The target was a phage baseplate plug family protein from Haemophilus.

Target sequence: MQLYKIPLTTDTHQELSISFNGRNIRLVARFNSVGQFWALSIFDLTENKTVIEGMAMVCGVPLAERSPQPYFFWVEDNSGNALDPMFETDFNGRCSLFIGAK

Starting minibinder sequence: MEEILKVFKKMLEAAKGAEDVEFYLEIIIYQLEAKPKTAARIAIYQLENLKPEIEELENKEELLKLYEEAERLAKEAQ

Structure prediction before any mutation:
Amino acid sequence: MQLYKIPLTTDTHQELSISFNGRNIRLVARFNSVGQFWALSIFDLTENKTVIEGMAMVCGVPLAERSPQPYFFWVEDNSGNALDPMFETDFNGRCSLFIGAK
Amino acid sequence: MEEILKVFKKMLEAAKGAEDVEFYLEIIIYQLEAKPKTAARIAIYQLENLKPEIEELENKEELLKLYEEAERLAKEAQ
């Protein structure tokens, strides 16, 4: 299984574009300070399709795995405790976001 | 926890044919099964994301009843 790290920061609203296996993908990550979670929106620009909007990022649960897209996203707690991202600072090294091929 | 998961599964069945709503609910259900405490805590916020799409559906009355039950259970889990 090949996982490629997506360089999220602690900015509470961030957008980035990536190329993965010939597809252009737009990602939006937003921190929800009321709910204490990070939300991810995924747009496949190659297919001009919204894959998902505002889904909570949770460790150990692949995002977009059941989508028709040939990729999925994975959140990892680098401390090894499967602690979900709950603070705006959690993508400062403790948590990482990855994309992988199905 | 068992109750909120059951309600979300009922919502998924009622949402058959509405692909975007189905996909969103499938993810919520997976999160509840894998990370029940975290998913129950955030369920209210994920439900709020669903509501506008539910209101566009022909069977919105059935789905909104289930939505309200899920919302009540999610508040109790906080």

All structures and binding effects described here were predicted by computation, and none was measured in the laboratory.

## Variant 1

K35→W was predicted to be severely damaging, and the starting design remained the running best. Binder K35, in a loop, had formed a salt bridge with target D84 and hydrogen bonds to the backbone of target C59 and A82. The variant could not be placed reliably on the target, plausibly because tryptophan cannot supply the charged amine that this polar site accommodated.

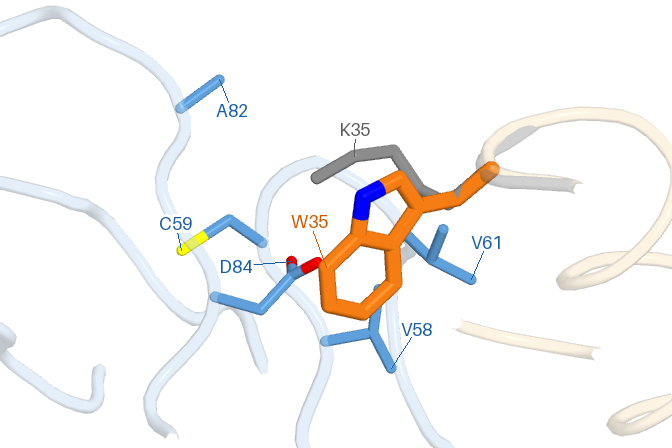
K35→W overlaid on the earlier design's pose, with the old side chain in gray, the new one in orange and target residues, including C59, A82 and D84, in blue. Throughout, dashed lines are the polar contacts of just the one model drawn; only those that persist from model to model count as bonds in the text.

## Variant 2

K35→R + I42→S + Y45→F was predicted to be highly damaging and was discarded. Besides altering the loop lysine, it changed two residues of binder helix 3: I42, which had rested on target F37 and A56, and Y45, which had covered target V34, G35 and F37. No dependable binding pose emerged, and the loss could not be assigned to any one edit.

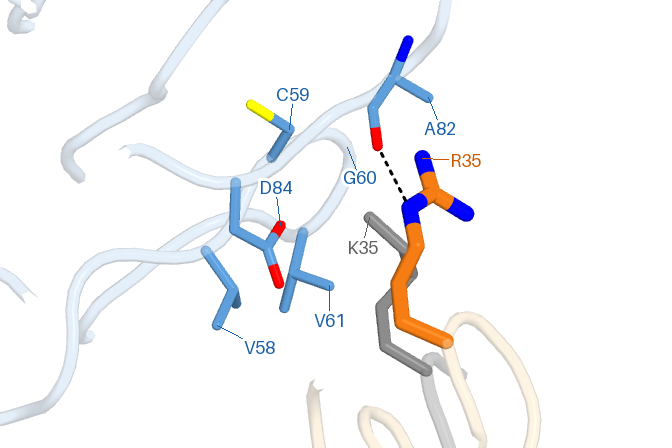
K35→R beside target V58, C59, A82 and D84.

## Variant 3

Y30→K was predicted to be advantageous and became the running best. On binder helix 2, the tyrosine had lain against target V61 and P62, whereas the lysine formed a salt bridge with target E65. That charge pair apparently outweighed both the lost aromatic packing and the nearby positive charge of target R66.

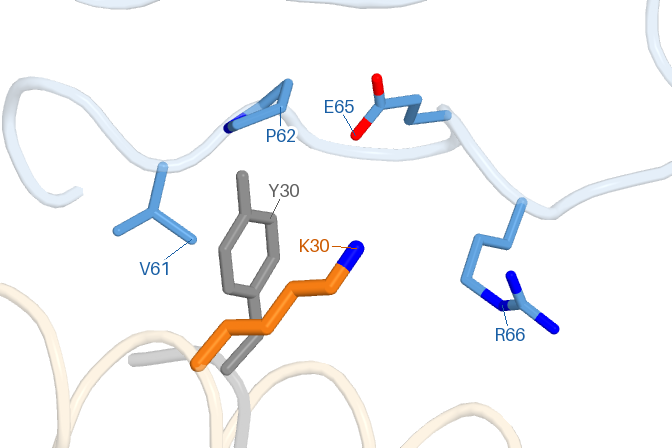
Y30→K with target V61, P62, E65 and R66.

## Variant 4

The prediction for Q46→Y was damaging, so glutamine stayed. Its amide, on binder helix 3, had hydrogen-bonded to the backbone of target A56, against which the tyrosine only packed. Binder N49 also lost its bond to the backbone of target G54, suggesting that a bulky ring fitted poorly beside this strand.

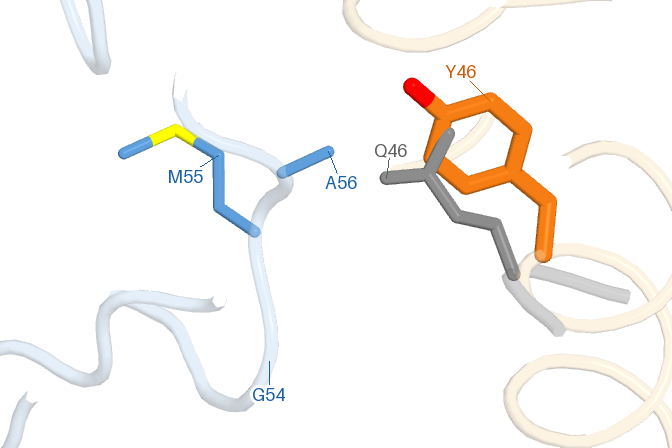
Q46→Y next to target G54, M55 and A56.

## Variant 5

I42→S, on its own, was predicted to be advantageous and was carried forward with K30. Serine touched target F37, as isoleucine had. The gains lay on helix 2, where binder F23 reached target V51, binder I27 met target I52, and binder Y24 bonded to the backbone of target E53, although some packing was lost elsewhere. The smaller side chain may have let the helices settle more favorably.

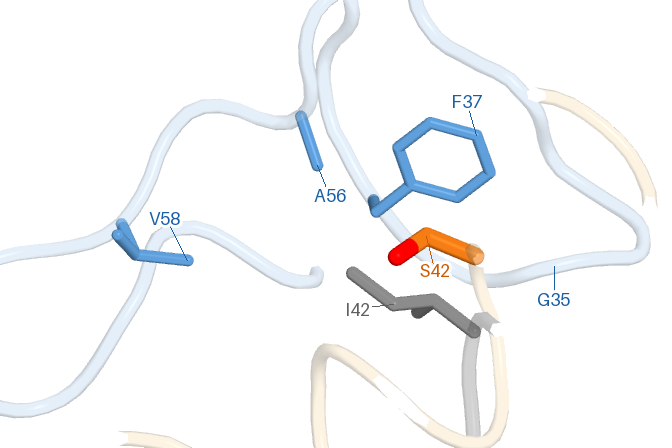
I42→S among target G35, F37, A56 and V58.

## Variant 6

F23→Y was predicted to be damaging and was not retained. On binder helix 2, phenylalanine had nestled among target V51, I52, A64, R66 and S67, of which tyrosine kept only I52 and S67. Binder K35 and N49 also lost their bonds to the backbone of target C59 and E53, respectively. In this background, accommodating the hydroxyl seemed to disturb the wider interface.

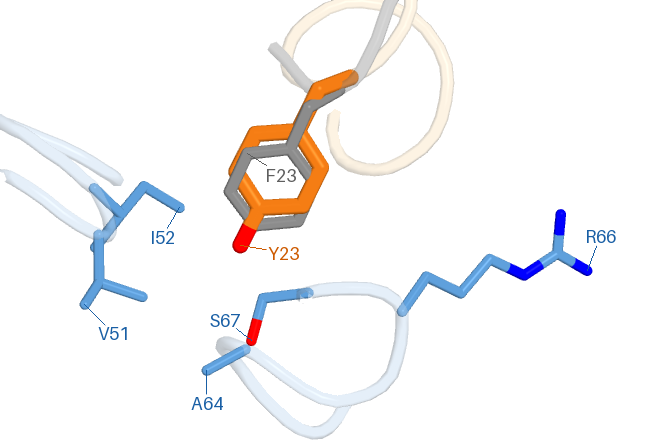
F23→Y with target V51, I52, A64, R66 and S67.

## Variant 7

Together, F23→Y + Q46→M + N59→G were predicted to be advantageous, and all three entered the running best. This time binder Y23 hydrogen-bonded to the backbone of target V51 and lay against target V51, R66, S67 and P68. Binder M46 kept the glutamine's contact with target M55 but gave up those with A56. Binder position 59, in a loop, had no stable target contact before or after.

Elsewhere, binder D20 gained a salt bridge with target K49, and binder E26 met target R66. The accompanying edits may have helped the tyrosine hydroxyl find a partner, but this variant alone could not apportion the benefit.

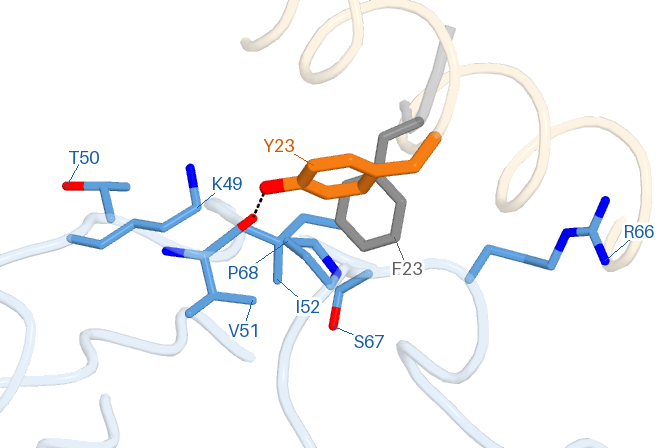
F23→Y near target K49, V51, R66, S67 and P68.

## Variant 8

A34→Y + K35→R + Y45→E was predicted to be damaging, leaving the running best unchanged. Binder Y34 packed against target V61, which alanine had only grazed. Binder R35 preserved the salt bridge with target D84 and the backbone bond to target C59, but not that to A82. Binder E45 exchanged the tyrosine's packing on target N32 and F37 for a salt bridge with target R30 and contact with G54. Binder T38 also lost its hydrogen bond to target D84. The new contacts apparently did not repay the losses, though no edit was isolated.

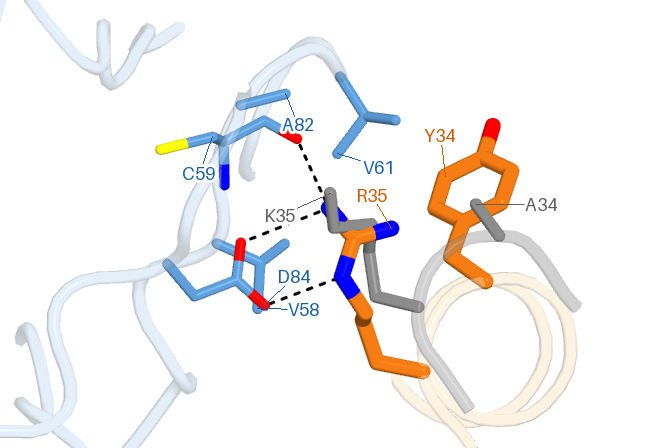
K35→R and A34→Y beside target C59, V61, A82 and D84.

## Variant 9

I27→N was predicted to be tolerated, with essentially no change, and was not adopted. The isoleucine on binder helix 2 had touched target I52 and M55, while asparagine kept only M55. Binder Y24 and I28 gained contact with target M55, perhaps offsetting this loss and that of backbone hydrogen bonds to target V51 and C59.

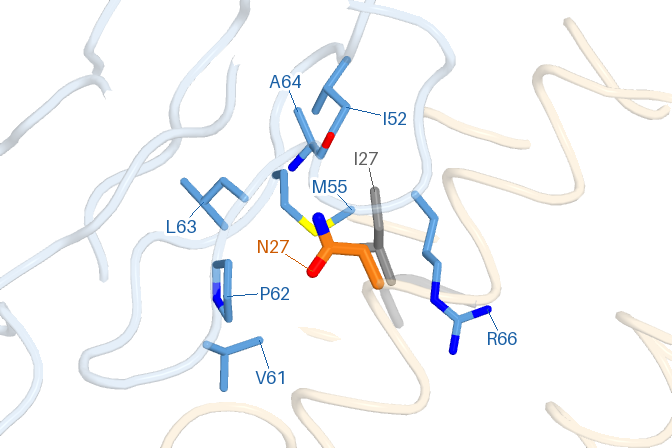
I27→N with target residues including I52, M55 and A64.

## Variant 10

Y23→E + E26→Y + Q31→Y was predicted to be strongly damaging and was dropped. Binder Y23 had occupied the patch around target V51 and P68, binder E26 had leaned on target R66, and binder Q31 had touched target V58 while bonding to the backbone of A56. With all three helix 2 residues replaced, no reliable pose remained to show which change mattered most.

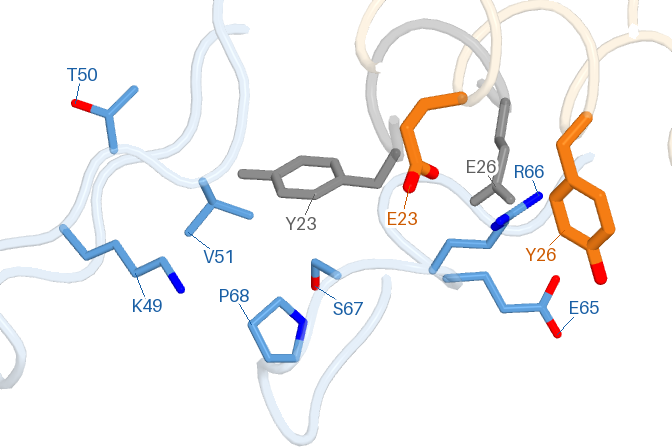
Y23→E and E26→Y near target V51, E65, R66 and P68.

## Variant 11

The reversion M46→Q was predicted to be damaging, so methionine was kept. Both side chains touched target M55, but glutamine did not recover its earlier hydrogen bond to target A56. Binder Y23 meanwhile lost its hold on target V51 and P68. A flexible, nonpolar residue probably suited the target methionine better and may have helped seat the tyrosine indirectly.

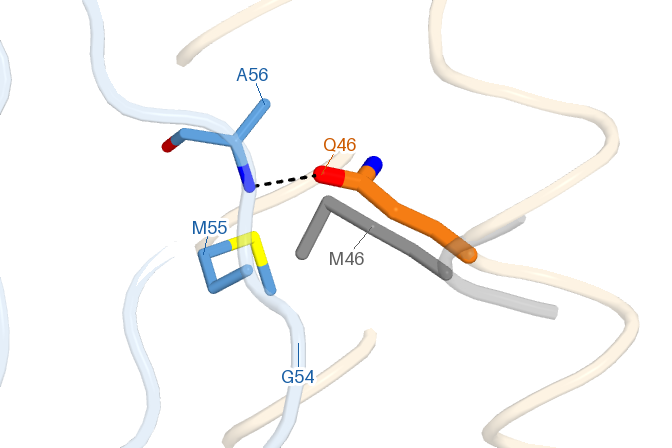
M46→Q alongside target G54, M55 and A56.

## Variant 12

For K35→V, the predicted effect was severely damaging, and lysine stayed. Binder K35 had lain along target V58 to reach C59, A82 and D84, whereas the valine variant had no trustworthy pose. A short, nonpolar side chain can form neither the salt bridge nor the hydrogen bonds, which likely explained why valine fared as poorly as tryptophan.

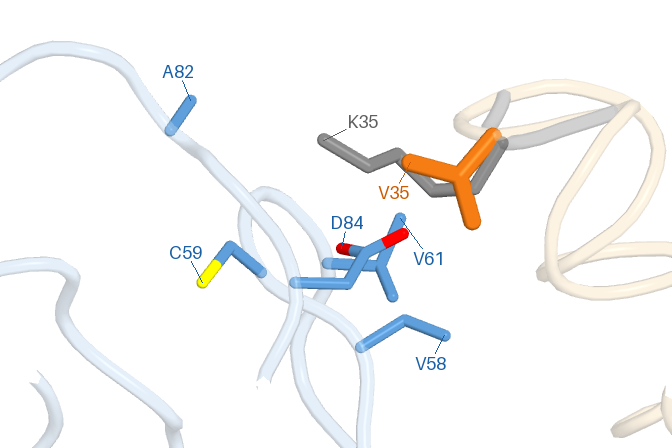
K35→V with target V58, C59, A82 and D84.

## Variant 13

The reversion G59→N was predicted to be damaging, and glycine was retained. Neither residue in this binder loop made a lasting contact with the target, and the only difference was an added contact between binder I27 and target A64. The contacts did not explain the outcome, although glycine may have better suited the loop's conformation.

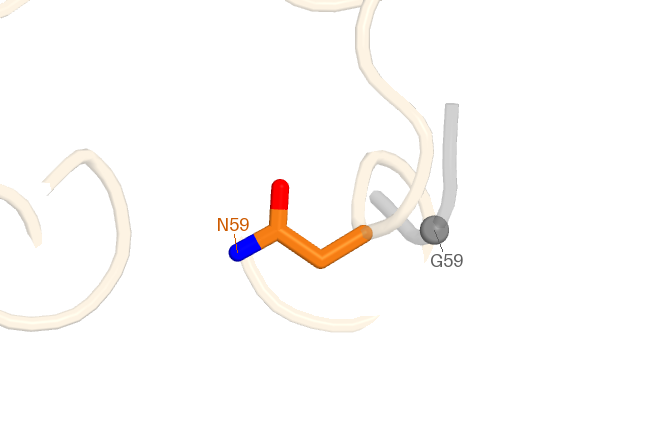
G59→N in the binder, with no target residue close enough to be drawn.

## Variant 14

Y45→H was predicted to be highly damaging and was rejected. The binder tyrosine had packed against target N32 and F37, but histidine merely brushed target E53. Binder R41 also lost its hydrogen bond to the backbone of target Q36. The smaller, more polar ring seemed unable to cover the same surface.

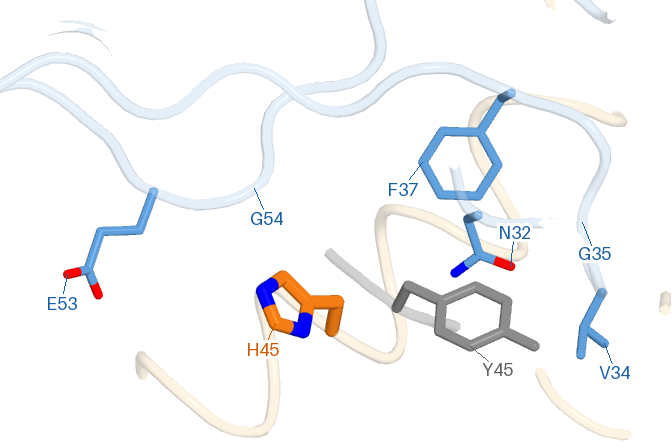
Y45→H near target N32, F37 and E53.

## Variant 15

Y45→S was likewise predicted to be highly damaging, so tyrosine remained. Serine made no persistent target contact, giving up target N32 and F37. Gains elsewhere, such as binder Y23 against target K49, did not compensate, which supported the inference that the tyrosine's own packing mattered.

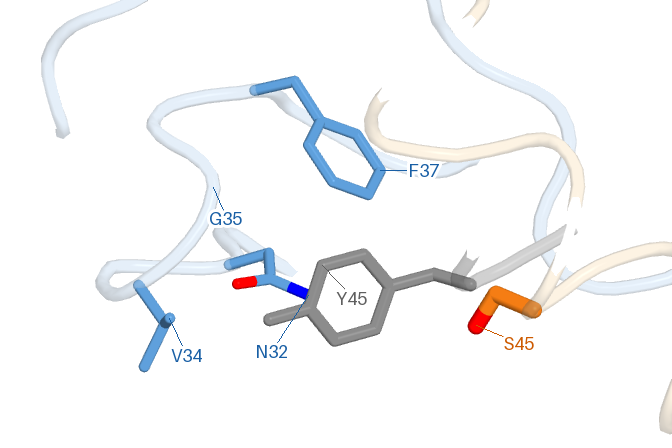
Y45→S with target N32, V34, G35 and F37.

## Variant 16

Y23→I + Y24→H + E26→Y was predicted to be severely damaging and went no further. Binder Y23 and Y24 had combined ring packing with hydrogen bonds to the backbone of target V51 and E53, respectively, while binder E26 had contacted target R66. The variant had no well-defined pose. Losing both tyrosines along that strand was a plausible cause, but the edits were not separated.

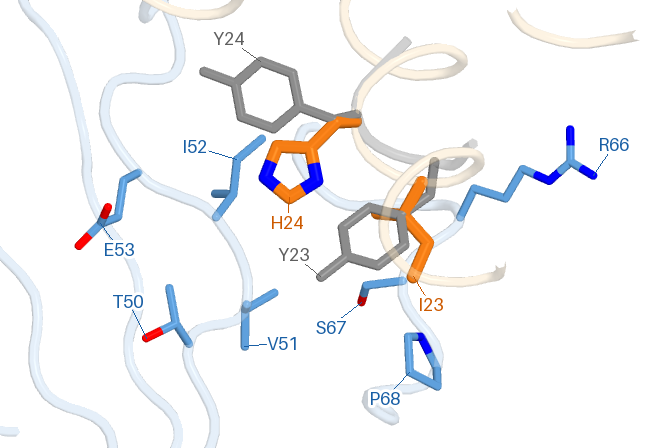
Y23→I and Y24→H beside target V51, I52, E53 and R66.

## Variant 17

The combination Y23→F + R41→F + M46→Y was predicted to be strongly damaging and was set aside. It removed the binder hydroxyl that had bonded to target V51, the arginine that had bonded to the backbone of target G35 and Q36, and the methionine that had rested on target M55. Phenylalanine side chains cannot make those hydrogen bonds, but no credible pose was obtained and the share of each edit remained unknown.

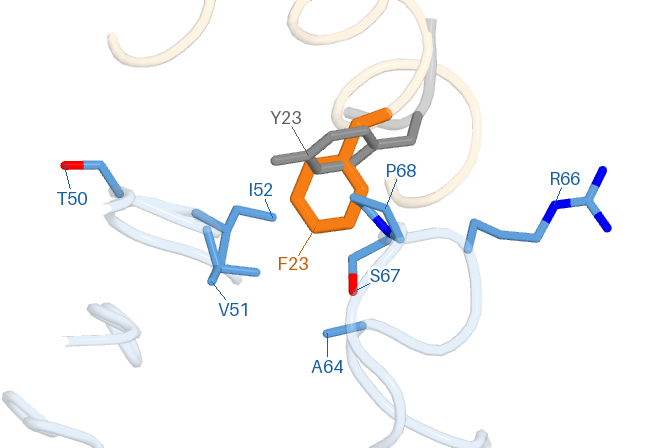
Y23→F overlaid on the earlier design's pose, near target V51, I52, R66 and P68.

## Variant 18

N49→Y was predicted to be severely damaging and was not kept. On binder helix 3, asparagine had hydrogen-bonded to the backbone of target E53, whereas tyrosine only pressed against that residue. Binder Y23 also lost its contacts with target V51 and P68, suggesting that the larger side chain shifted the binder along the strand.

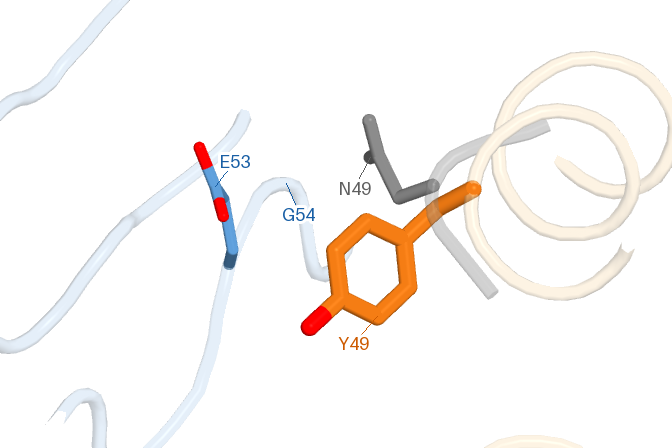
N49→Y next to target E53 and G54.

## Final design

The overall best was variant 7, carrying F23→Y + Y30→K + I42→S + Q46→M + N59→G. Relative to the start, these edits together were predicted to be strongly advantageous, and the interface was modelled with confidence.

Final sequence: MEEILKVFKKMLEAAKGAEDVEYYLEIIIKQLEAKPKTAARSAIYMLENLKPEIEELEGKEELLKLYEEAERLAKEAQ

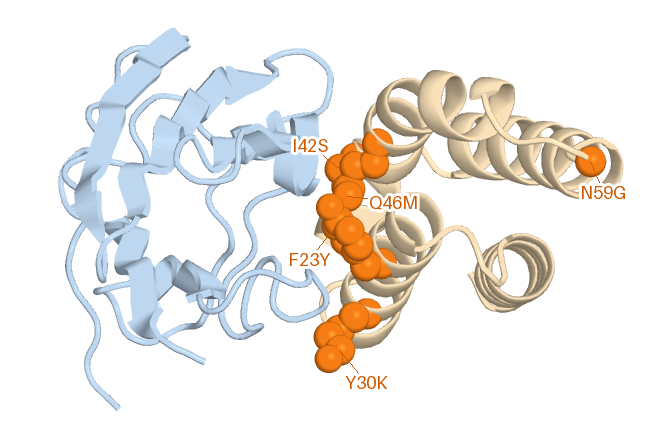
The final complex, with the target in pale blue, the binder in pale orange and the side chains that differ from the start as orange spheres.

## What the predictions favored

The clearest preferences were for lysine at binder position 35, pairing with target D84 and the nearby backbone, and tyrosine at position 45, covering target N32 and F37. Around them, binder Y23, Y24, Q31, R41 and N49 offered hydrogen bonds to the target backbone, although Y24, Q31 and R41 were changed only in combinations.

The predictions also favored a positive residue at binder position 30 facing target E65, a small one at 42 against target F37, methionine at 46 against target M55, and glycine at 59, outside the interface. Tyrosine at binder position 23 depended on context: it was damaging alone and was carried forward only alongside M46 and G59. Position 27 accepted either isoleucine or asparagine.

In the binder, the predictions argued against nonpolar replacements for K35, histidine or serine in place of Y45, and bulky rings at positions 46 and 49.